# Mutating an antibody Fv against a Paenibacillus DUF2642 protein

This site poses a problem of mixed chemistry. Arginines on a helix, acidic and nonpolar side chains on strands, and a glycine-rich tail lie close together, so a binder must accommodate both signs of charge while covering the greasy surface between them. The target is a DUF2642 domain-containing protein from Paenibacillus, and the binder is an antibody Fv.

Target sequence: MSCKTQESLHDRAQRLLNQEALIVLGDDRELEGVILFMSSSCLVLRVCSDEVHLRVKIPFCKIREIFPGGGE

Starting design: VH: DVQLVESGGGLVQPGGSRKLSCAASGFTFSSKYFHWVRQAPEKGLEWVAYINDDGSEKYYADTVKGRFTISRDNPKNTLFLQMTSLRSEDTAMYYCARSVSGKSGRFSTMYVWGAGTTVTVSS VL: DIQLTQSPASLAVSLGQRVTISCRASESVKKKNTNHLQWYQQKPGQPPKLLIYAADFLESGVPARFSGSGSGTDFSLNIHPVEEDDIAMYFCQQEKKFPLTFGGGTKLEIK

Numbering is sequential along each chain. Binder residues carry a VH or VL label, and unlabelled residues belong to the target. All structures and binding changes here come from a model's assessment of each variant's interface, not from measurement.

## Round 1: VH R98D / VL D56Y

VH R98, in CDR-H3, sits near the like-charged R64. VL D56, in CDR-L2, forms a salt bridge and a backbone hydrogen bond with R15. The pair of mutations is predicted to diminish binding, and the starting design stays.

The variant cannot be placed reliably on the target. Tyrosine cannot replace the charge pairing with R15, a plausible cost, though the VH charge reversal may also contribute.

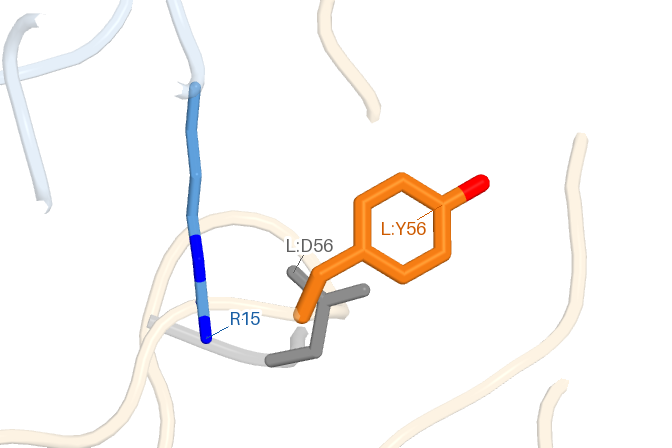
VL D56Y beside R15, with the old side chain in gray, the new one in orange and target residues in blue. These views use one predicted model apiece and draw its polar contacts as dashes; the description keeps to bonds found in a majority of the models.

## Round 2: VH G102S / VL Y53K/F57L

VH G102 has no consistent contact. The framework residue VL Y53 hydrogen-bonds to R12 and the I66 backbone and lies against R12, F67 and P68. VL F57 covers R12, R15, L16 and P68. The result is a predicted loss.

No dependable pose emerges. Removing both rings probably strips cover from P68, and lysine brings positive charge toward R12.

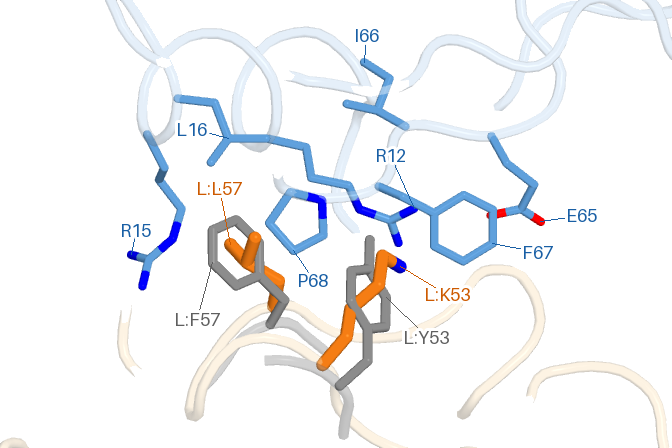
VL Y53K/F57L among R12, R15, L16, F67 and P68.

## Round 3: VL L58I/S60G

In CDR-L2, VL L58 hydrogen-bonds to R12 through its backbone, while VL S60 only grazes Q6, R12 and E65. Predicted binding is essentially unchanged, and neither mutation is kept.

VL I58 preserves the hydrogen bond, as a main-chain interaction allows, and adds contact with Q6. VL G60 remains peripheral. New polar contacts from VL K31 and VL K32 to E72 bring no net benefit.

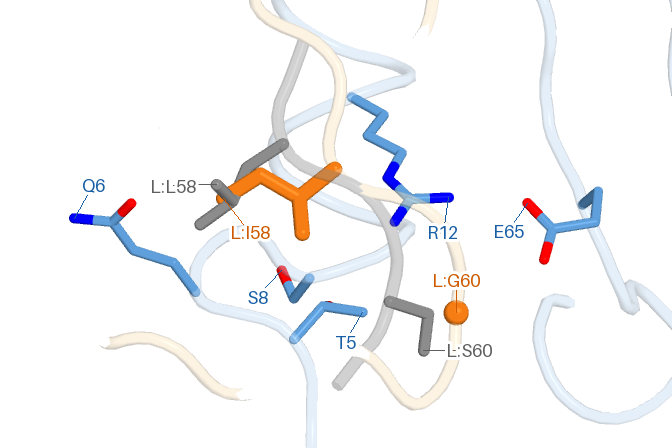
VL L58I/S60G near Q6, R12 and E65.

## Round 4: VH R98Q/S101K / VL Y53D

VH R98 neighbors R64, VH S101 hydrogen-bonds to E30, and VL Y53 spans R12 and the I66–P68 stretch. This combination is computed to be unfavorable.

Its binding geometry is uncertain. Aspartate might complement R12, but it cannot cover F67 and P68 as a ring does. Either VH mutation could share responsibility.

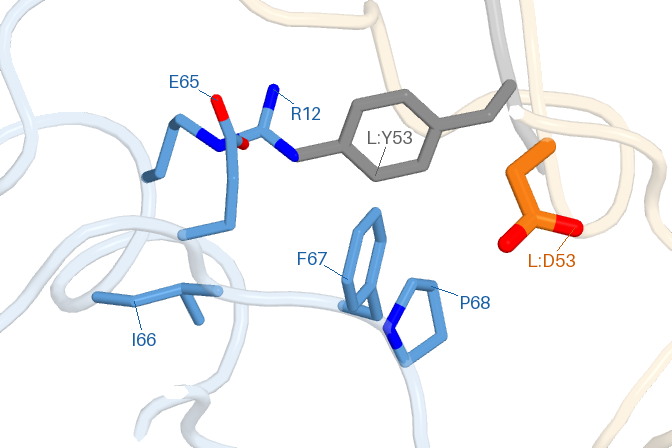
VL Y53D with R12, E65, I66, F67 and P68.

## Round 5: VL D56L/E59D

VL D56 pairs with R15, whereas VL E59 lies close to another carboxylate, E65. Changing both gives a predicted loss.

The model settles on no trustworthy complex. Leucine gives up the salt bridge, and aspartate retains the negative charge near E65. Both replacements of VL D56 accompany losses, suggesting that its charge matters, though neither is tested alone.

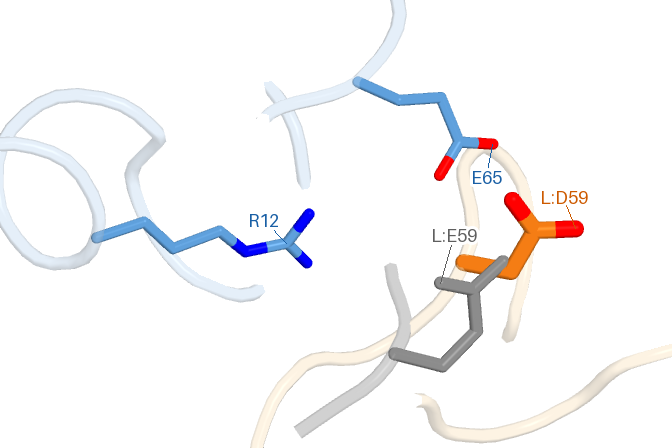
VL E59D near R12 and E65.

## Round 6: VH K103S / VL T34W

VH K103 brushes E32. VL T34, in CDR-L1, rests on P68 and hydrogen-bonds to the G69 backbone. The computed effect is neutral, so the starting design remains the best design so far.

VH S103 hydrogen-bonds to E32, and VL W34 reaches L16 and Q19 while retaining the P68 and G69 contacts. VL K31 loses its packing with G71. There appears to be room for a large ring, without an evident reward.

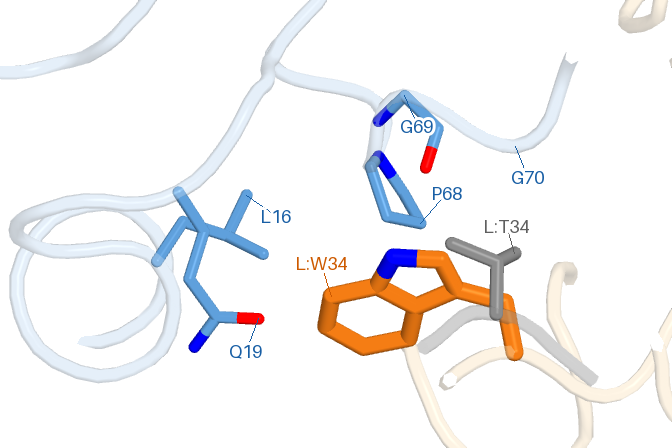
VL T34W with L16, Q19, P68 and G69.

## Round 7: VH F107W / VL F57I

VH F107 lies against F67 and P68, and VL F57 bridges P68 and the helix. Together these mutations are predicted to diminish binding.

The pose is unresolved. Tryptophan may crowd its site, or branched isoleucine may cover the helix poorly. The latter reading agrees with the loss in the round containing VL F57L.

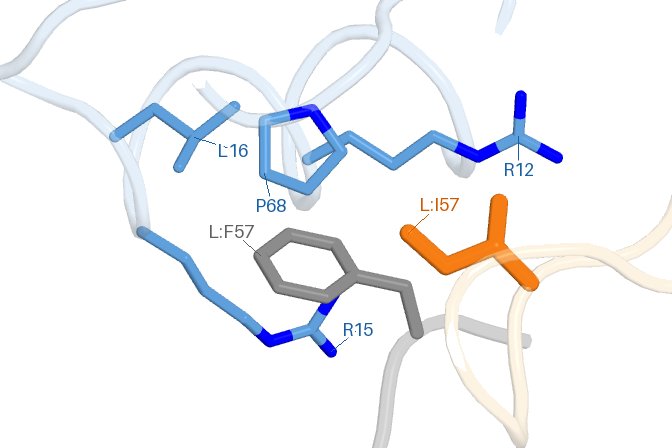
VL F57I against R12, R15, L16 and P68.

## Round 8: VH F27W/R98K/F107I

VH F27, in CDR-H1, has only a glancing contact with D28. VH R98 is near R64, and VH F107 covers F67 and P68. Predicted binding holds about level, and the mutations are set aside.

VH I107 makes no persistent contact, but VH W27 meets R29 and VH K98 forms a salt bridge with D28. VH K32 gains a salt bridge with E30, and VH Y111 a hydrogen bond with D28. These additions may offset the lost packing.

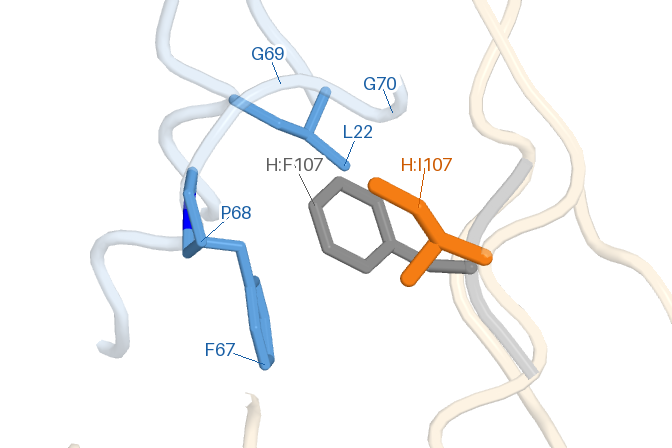
VH F107I near L22, F67 and P68.

## Round 9: VH S101K/F107Q / VL Y53T

VH S101 hydrogen-bonds to E30, while VH F107 and VL Y53 both contact F67 and P68. The model predicts a loss.

It offers no reliable arrangement of the partners. Polar side chains replace both rings, probably leaving that nonpolar patch poorly covered. Lysine, aspartate and threonine at VL 53 all accompany losses, although always alongside other mutations.

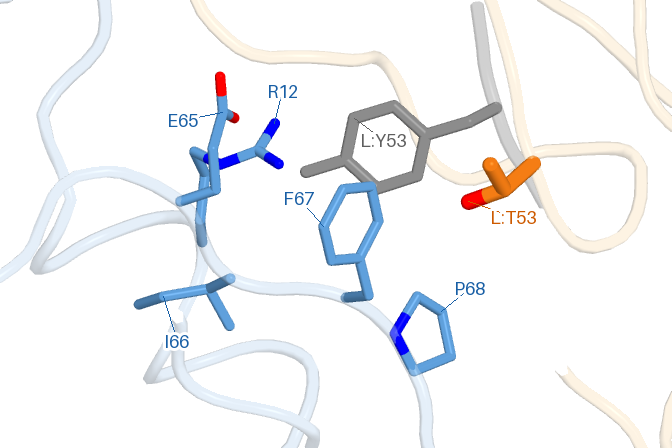
VL Y53T with R12, I66, F67 and P68.

## Round 10: VL T34V/F57Y

VL T34 contacts P68 and the G69 backbone, and VL F57 lies across R12, R15, L16 and P68. There is no appreciable change in predicted binding, and the starting design stays.

VL V34 keeps the P68 contact but loses the hydrogen bond. VL Y57 still covers R12, R15 and P68, though not L16, and VL Y53 gains contact with E65. Keeping a flat ring at VL 57 may explain why this variant fares better than those with leucine or isoleucine.

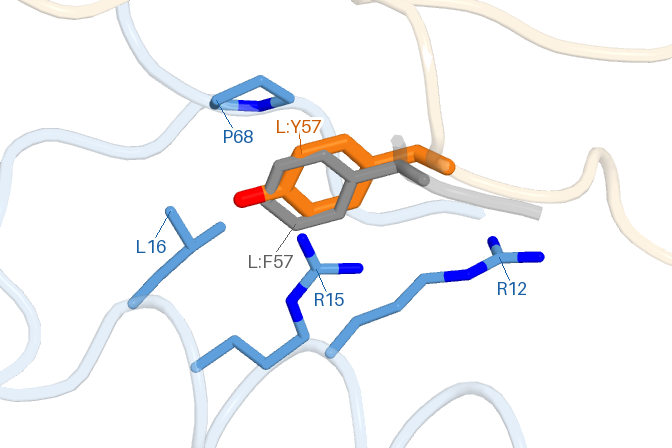
VL F57Y against R12, R15, L16 and P68.

## Round 11: VH F27M / VL E59Y/S60G

VH F27 skims D28, VL E59 faces the like charge of E65, and VL S60 sits loosely by Q6, R12 and E65. The outcome is a predicted gain, and this becomes the best design so far.

VL Y59 and VL Y53 now lie against E65, and the VL G60 backbone hydrogen-bonds to it. VH R98 gains a salt bridge and VH Y111 a hydrogen bond with E30, while VH M27 stays marginal. Relief of repulsion at E65 is a likely contributor, since VL S60G brings no gain in round 3, where the glutamate remains. No mutation is isolated, however.

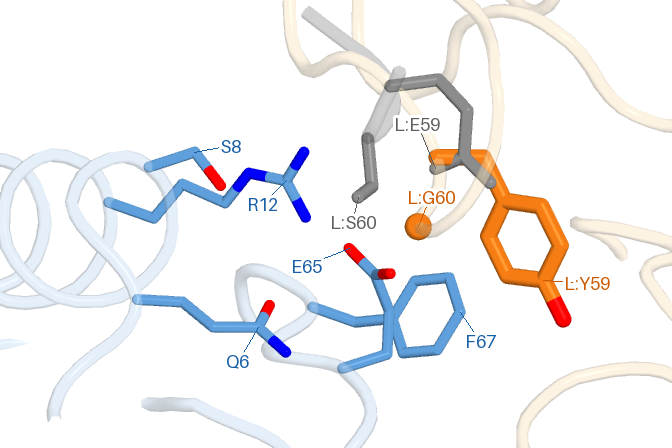
VL E59Y/S60G near R12, E65 and F67.

## Round 12: VH M27F / VL F57Y/Y59R

VH M27, which scarcely reaches D28, reverts to phenylalanine. VL F57 covers the helix and P68, and VL Y59 rests on E65. The combination is predicted to boost binding, and all three mutations carry forward.

VL Y57 preserves the old ring's contacts, and VH F27 remains marginal. VL R59 only grazes R12 and E65, with no salt bridge. VH Y111 moves its hydrogen bond from E30 to E65, and VL T34 regains its bond to the G69 backbone. Positive charge near E65 may help, but the contacts do not clearly explain the gain.

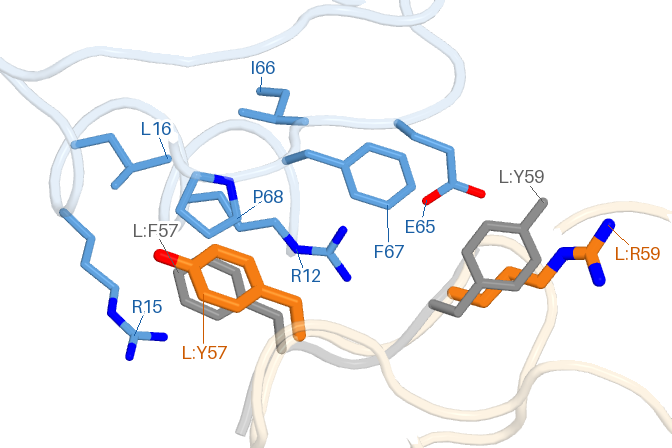
VL F57Y/Y59R with R12, R15, E65 and P68.

## Round 13: VH G102I/K103R

In the best design so far, VH G102 lightly touches L22, E30 and E32, and the VH K103 backbone hydrogen-bonds to E32. The double mutation is computed to be unfavorable and is dropped.

VH I102 packs against L22 and E32, and VH R103 keeps the backbone bond. These contacts do not account for the loss, although a β-branched residue could strain the loop.

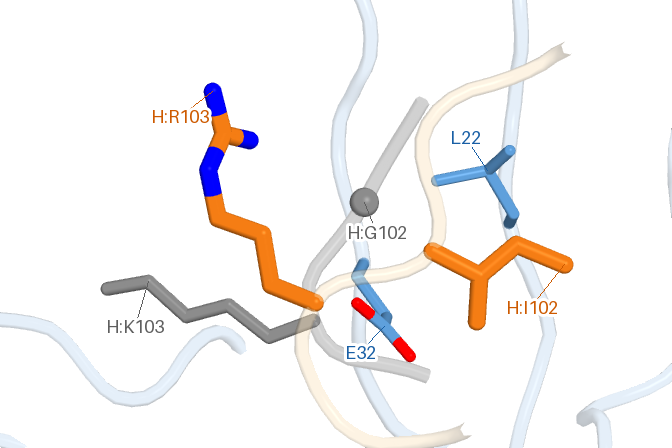
VH G102I/K103R beside L22 and E32.

## Round 14: VH G102D / VL K31H

VH G102 sits loosely over L22, E30 and E32, and VL K31 contacts G71 in the tail. A predicted loss follows.

VH D102 puts a carboxylate next to E32, which is probably repulsive. VL H31 only brushes G70, VL H36 loses its G70 contacts, and VH S101 loses its backbone bond to E30. Either end of the interface could bear the cost.

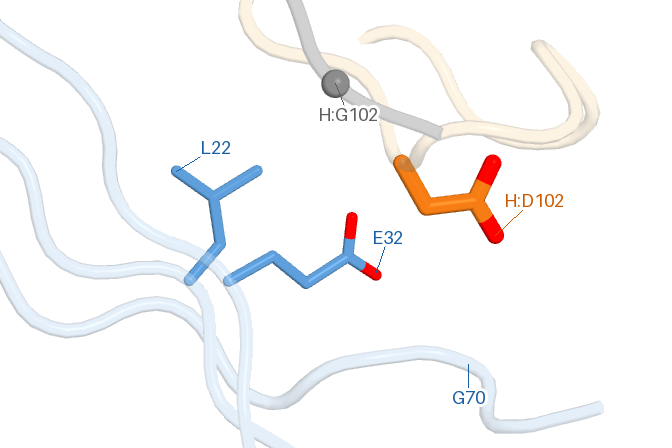
VH G102D near L22, E32 and G70.

## Round 15: VH G102F / VL E95N

VH G102 offers no side chain to L22, E30 or E32, and VL E95, in CDR-L3, makes no regular contact. This pair is computed to be favorable and becomes the best design so far.

VH F102 spreads across E20, A21, L22, E32, F67, P68 and G69. VH V100 reaches V24, VH R106 forms a salt bridge with E20, and VL K32 meets G70. Hydrogen bonds from the VH S101 backbone to E30 and from VH Y111 to E65 disappear, as does the packing of VL K31 on G71.

The ring is the likelier cause, seemingly bridging the strands in a way that serine, isoleucine and aspartate cannot. VL N95 stays clear of the target, though an indirect effect of removing its charge remains possible.

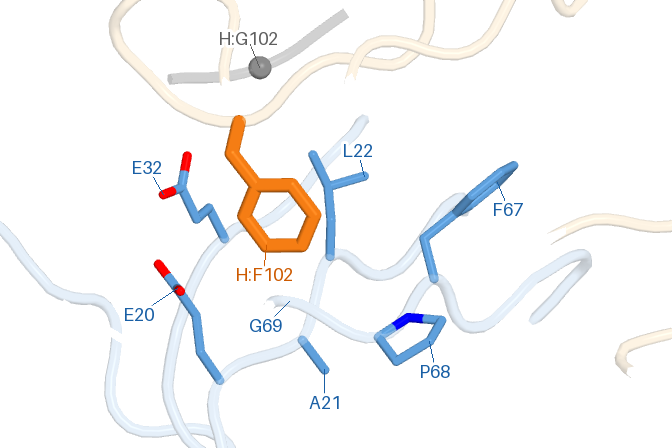
VH G102F among E20, A21, L22, E32, F67, P68 and G69.

## Round 16: VH F107I / VL T34V/H36L

VH F107 now lies on G69 and G70. VL T34 contacts P68 and hydrogen-bonds to the G69 backbone, and VL H36 skirts P68–G70. These mutations are predicted to diminish binding and are not kept.

VH I107 only grazes G69, VL V34 meets P68 and G70 without the hydrogen bond, and VL L36 has no lasting contact. VH R106 loses a salt bridge with E32. VH F107I and VL T34V each appear in an earlier neutral round, so the loss may reflect their combination, the altered surroundings or VL H36L.

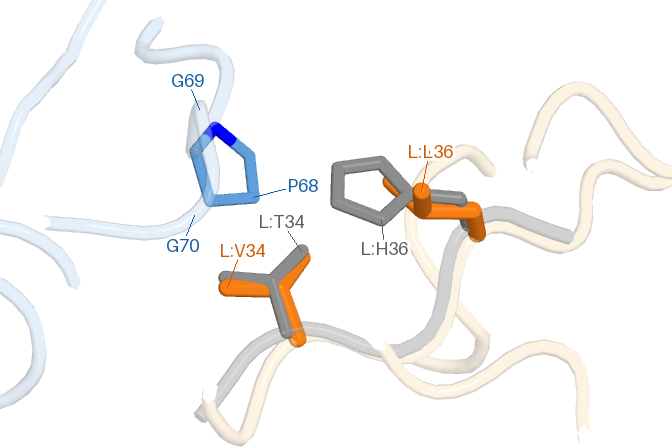
VL T34V/H36L with P68, G69 and G70.

## The resulting design

The best design overall comes from round 15 and carries VH G102F and VL F57Y/E59R/S60G/E95N. It shows a large predicted gain over the start, and its interface is modelled with confidence.

Final design: VH: DVQLVESGGGLVQPGGSRKLSCAASGFTFSSKYFHWVRQAPEKGLEWVAYINDDGSEKYYADTVKGRFTISRDNPKNTLFLQMTSLRSEDTAMYYCARSVSFKSGRFSTMYVWGAGTTVTVSS VL: DIQLTQSPASLAVSLGQRVTISCRASESVKKKNTNHLQWYQQKPGQPPKLLIYAADYLRGGVPARFSGSGSGTDFSLNIHPVEEDDIAMYFCQQNKKFPLTFGGGTKLEIK

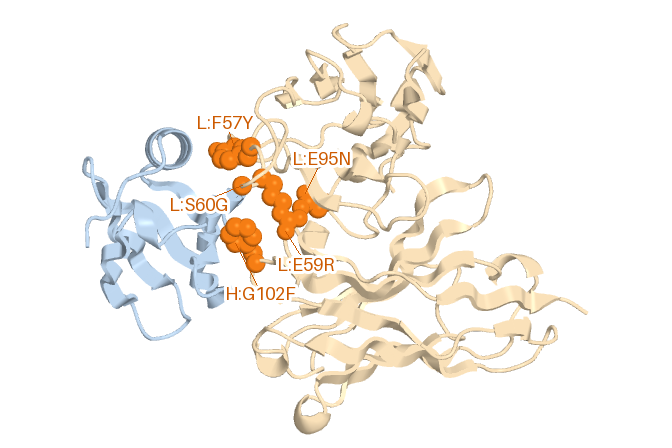
The whole final complex, with the target in pale blue, the binder in pale orange and side chains that differ from the start as orange spheres.

## What this target wants

The predictions favor broad cover of the nonpolar patch formed by L22, F67 and P68. Phenylalanine at VH 102 spans it, supported by VH V100, VH T109 and VH Y111. From the other side, they favor tyrosine at VL 53, which combines packing with hydrogen bonds, and phenylalanine or tyrosine at VL 57 against R12, R15 and P68.

Around this patch, they favor complementary charges: VL D56 for R15, VH R98 for D28, VH R106 for E20 and E32, and VL K31 for E72. Near E65, tyrosine or arginine at VL 59 is preferred, together with glycine at VL 60. VH F107 and VL T34 hold the start of the tail, though both can be replaced in some settings.

The predictions argue against acids beside E32 or E65, removing the rings at VL 53 and VL 57, and giving up the R15 salt bridge. Extra contacts alone do not ensure a predicted gain, and because every round combines mutations, each single-position preference remains an inference.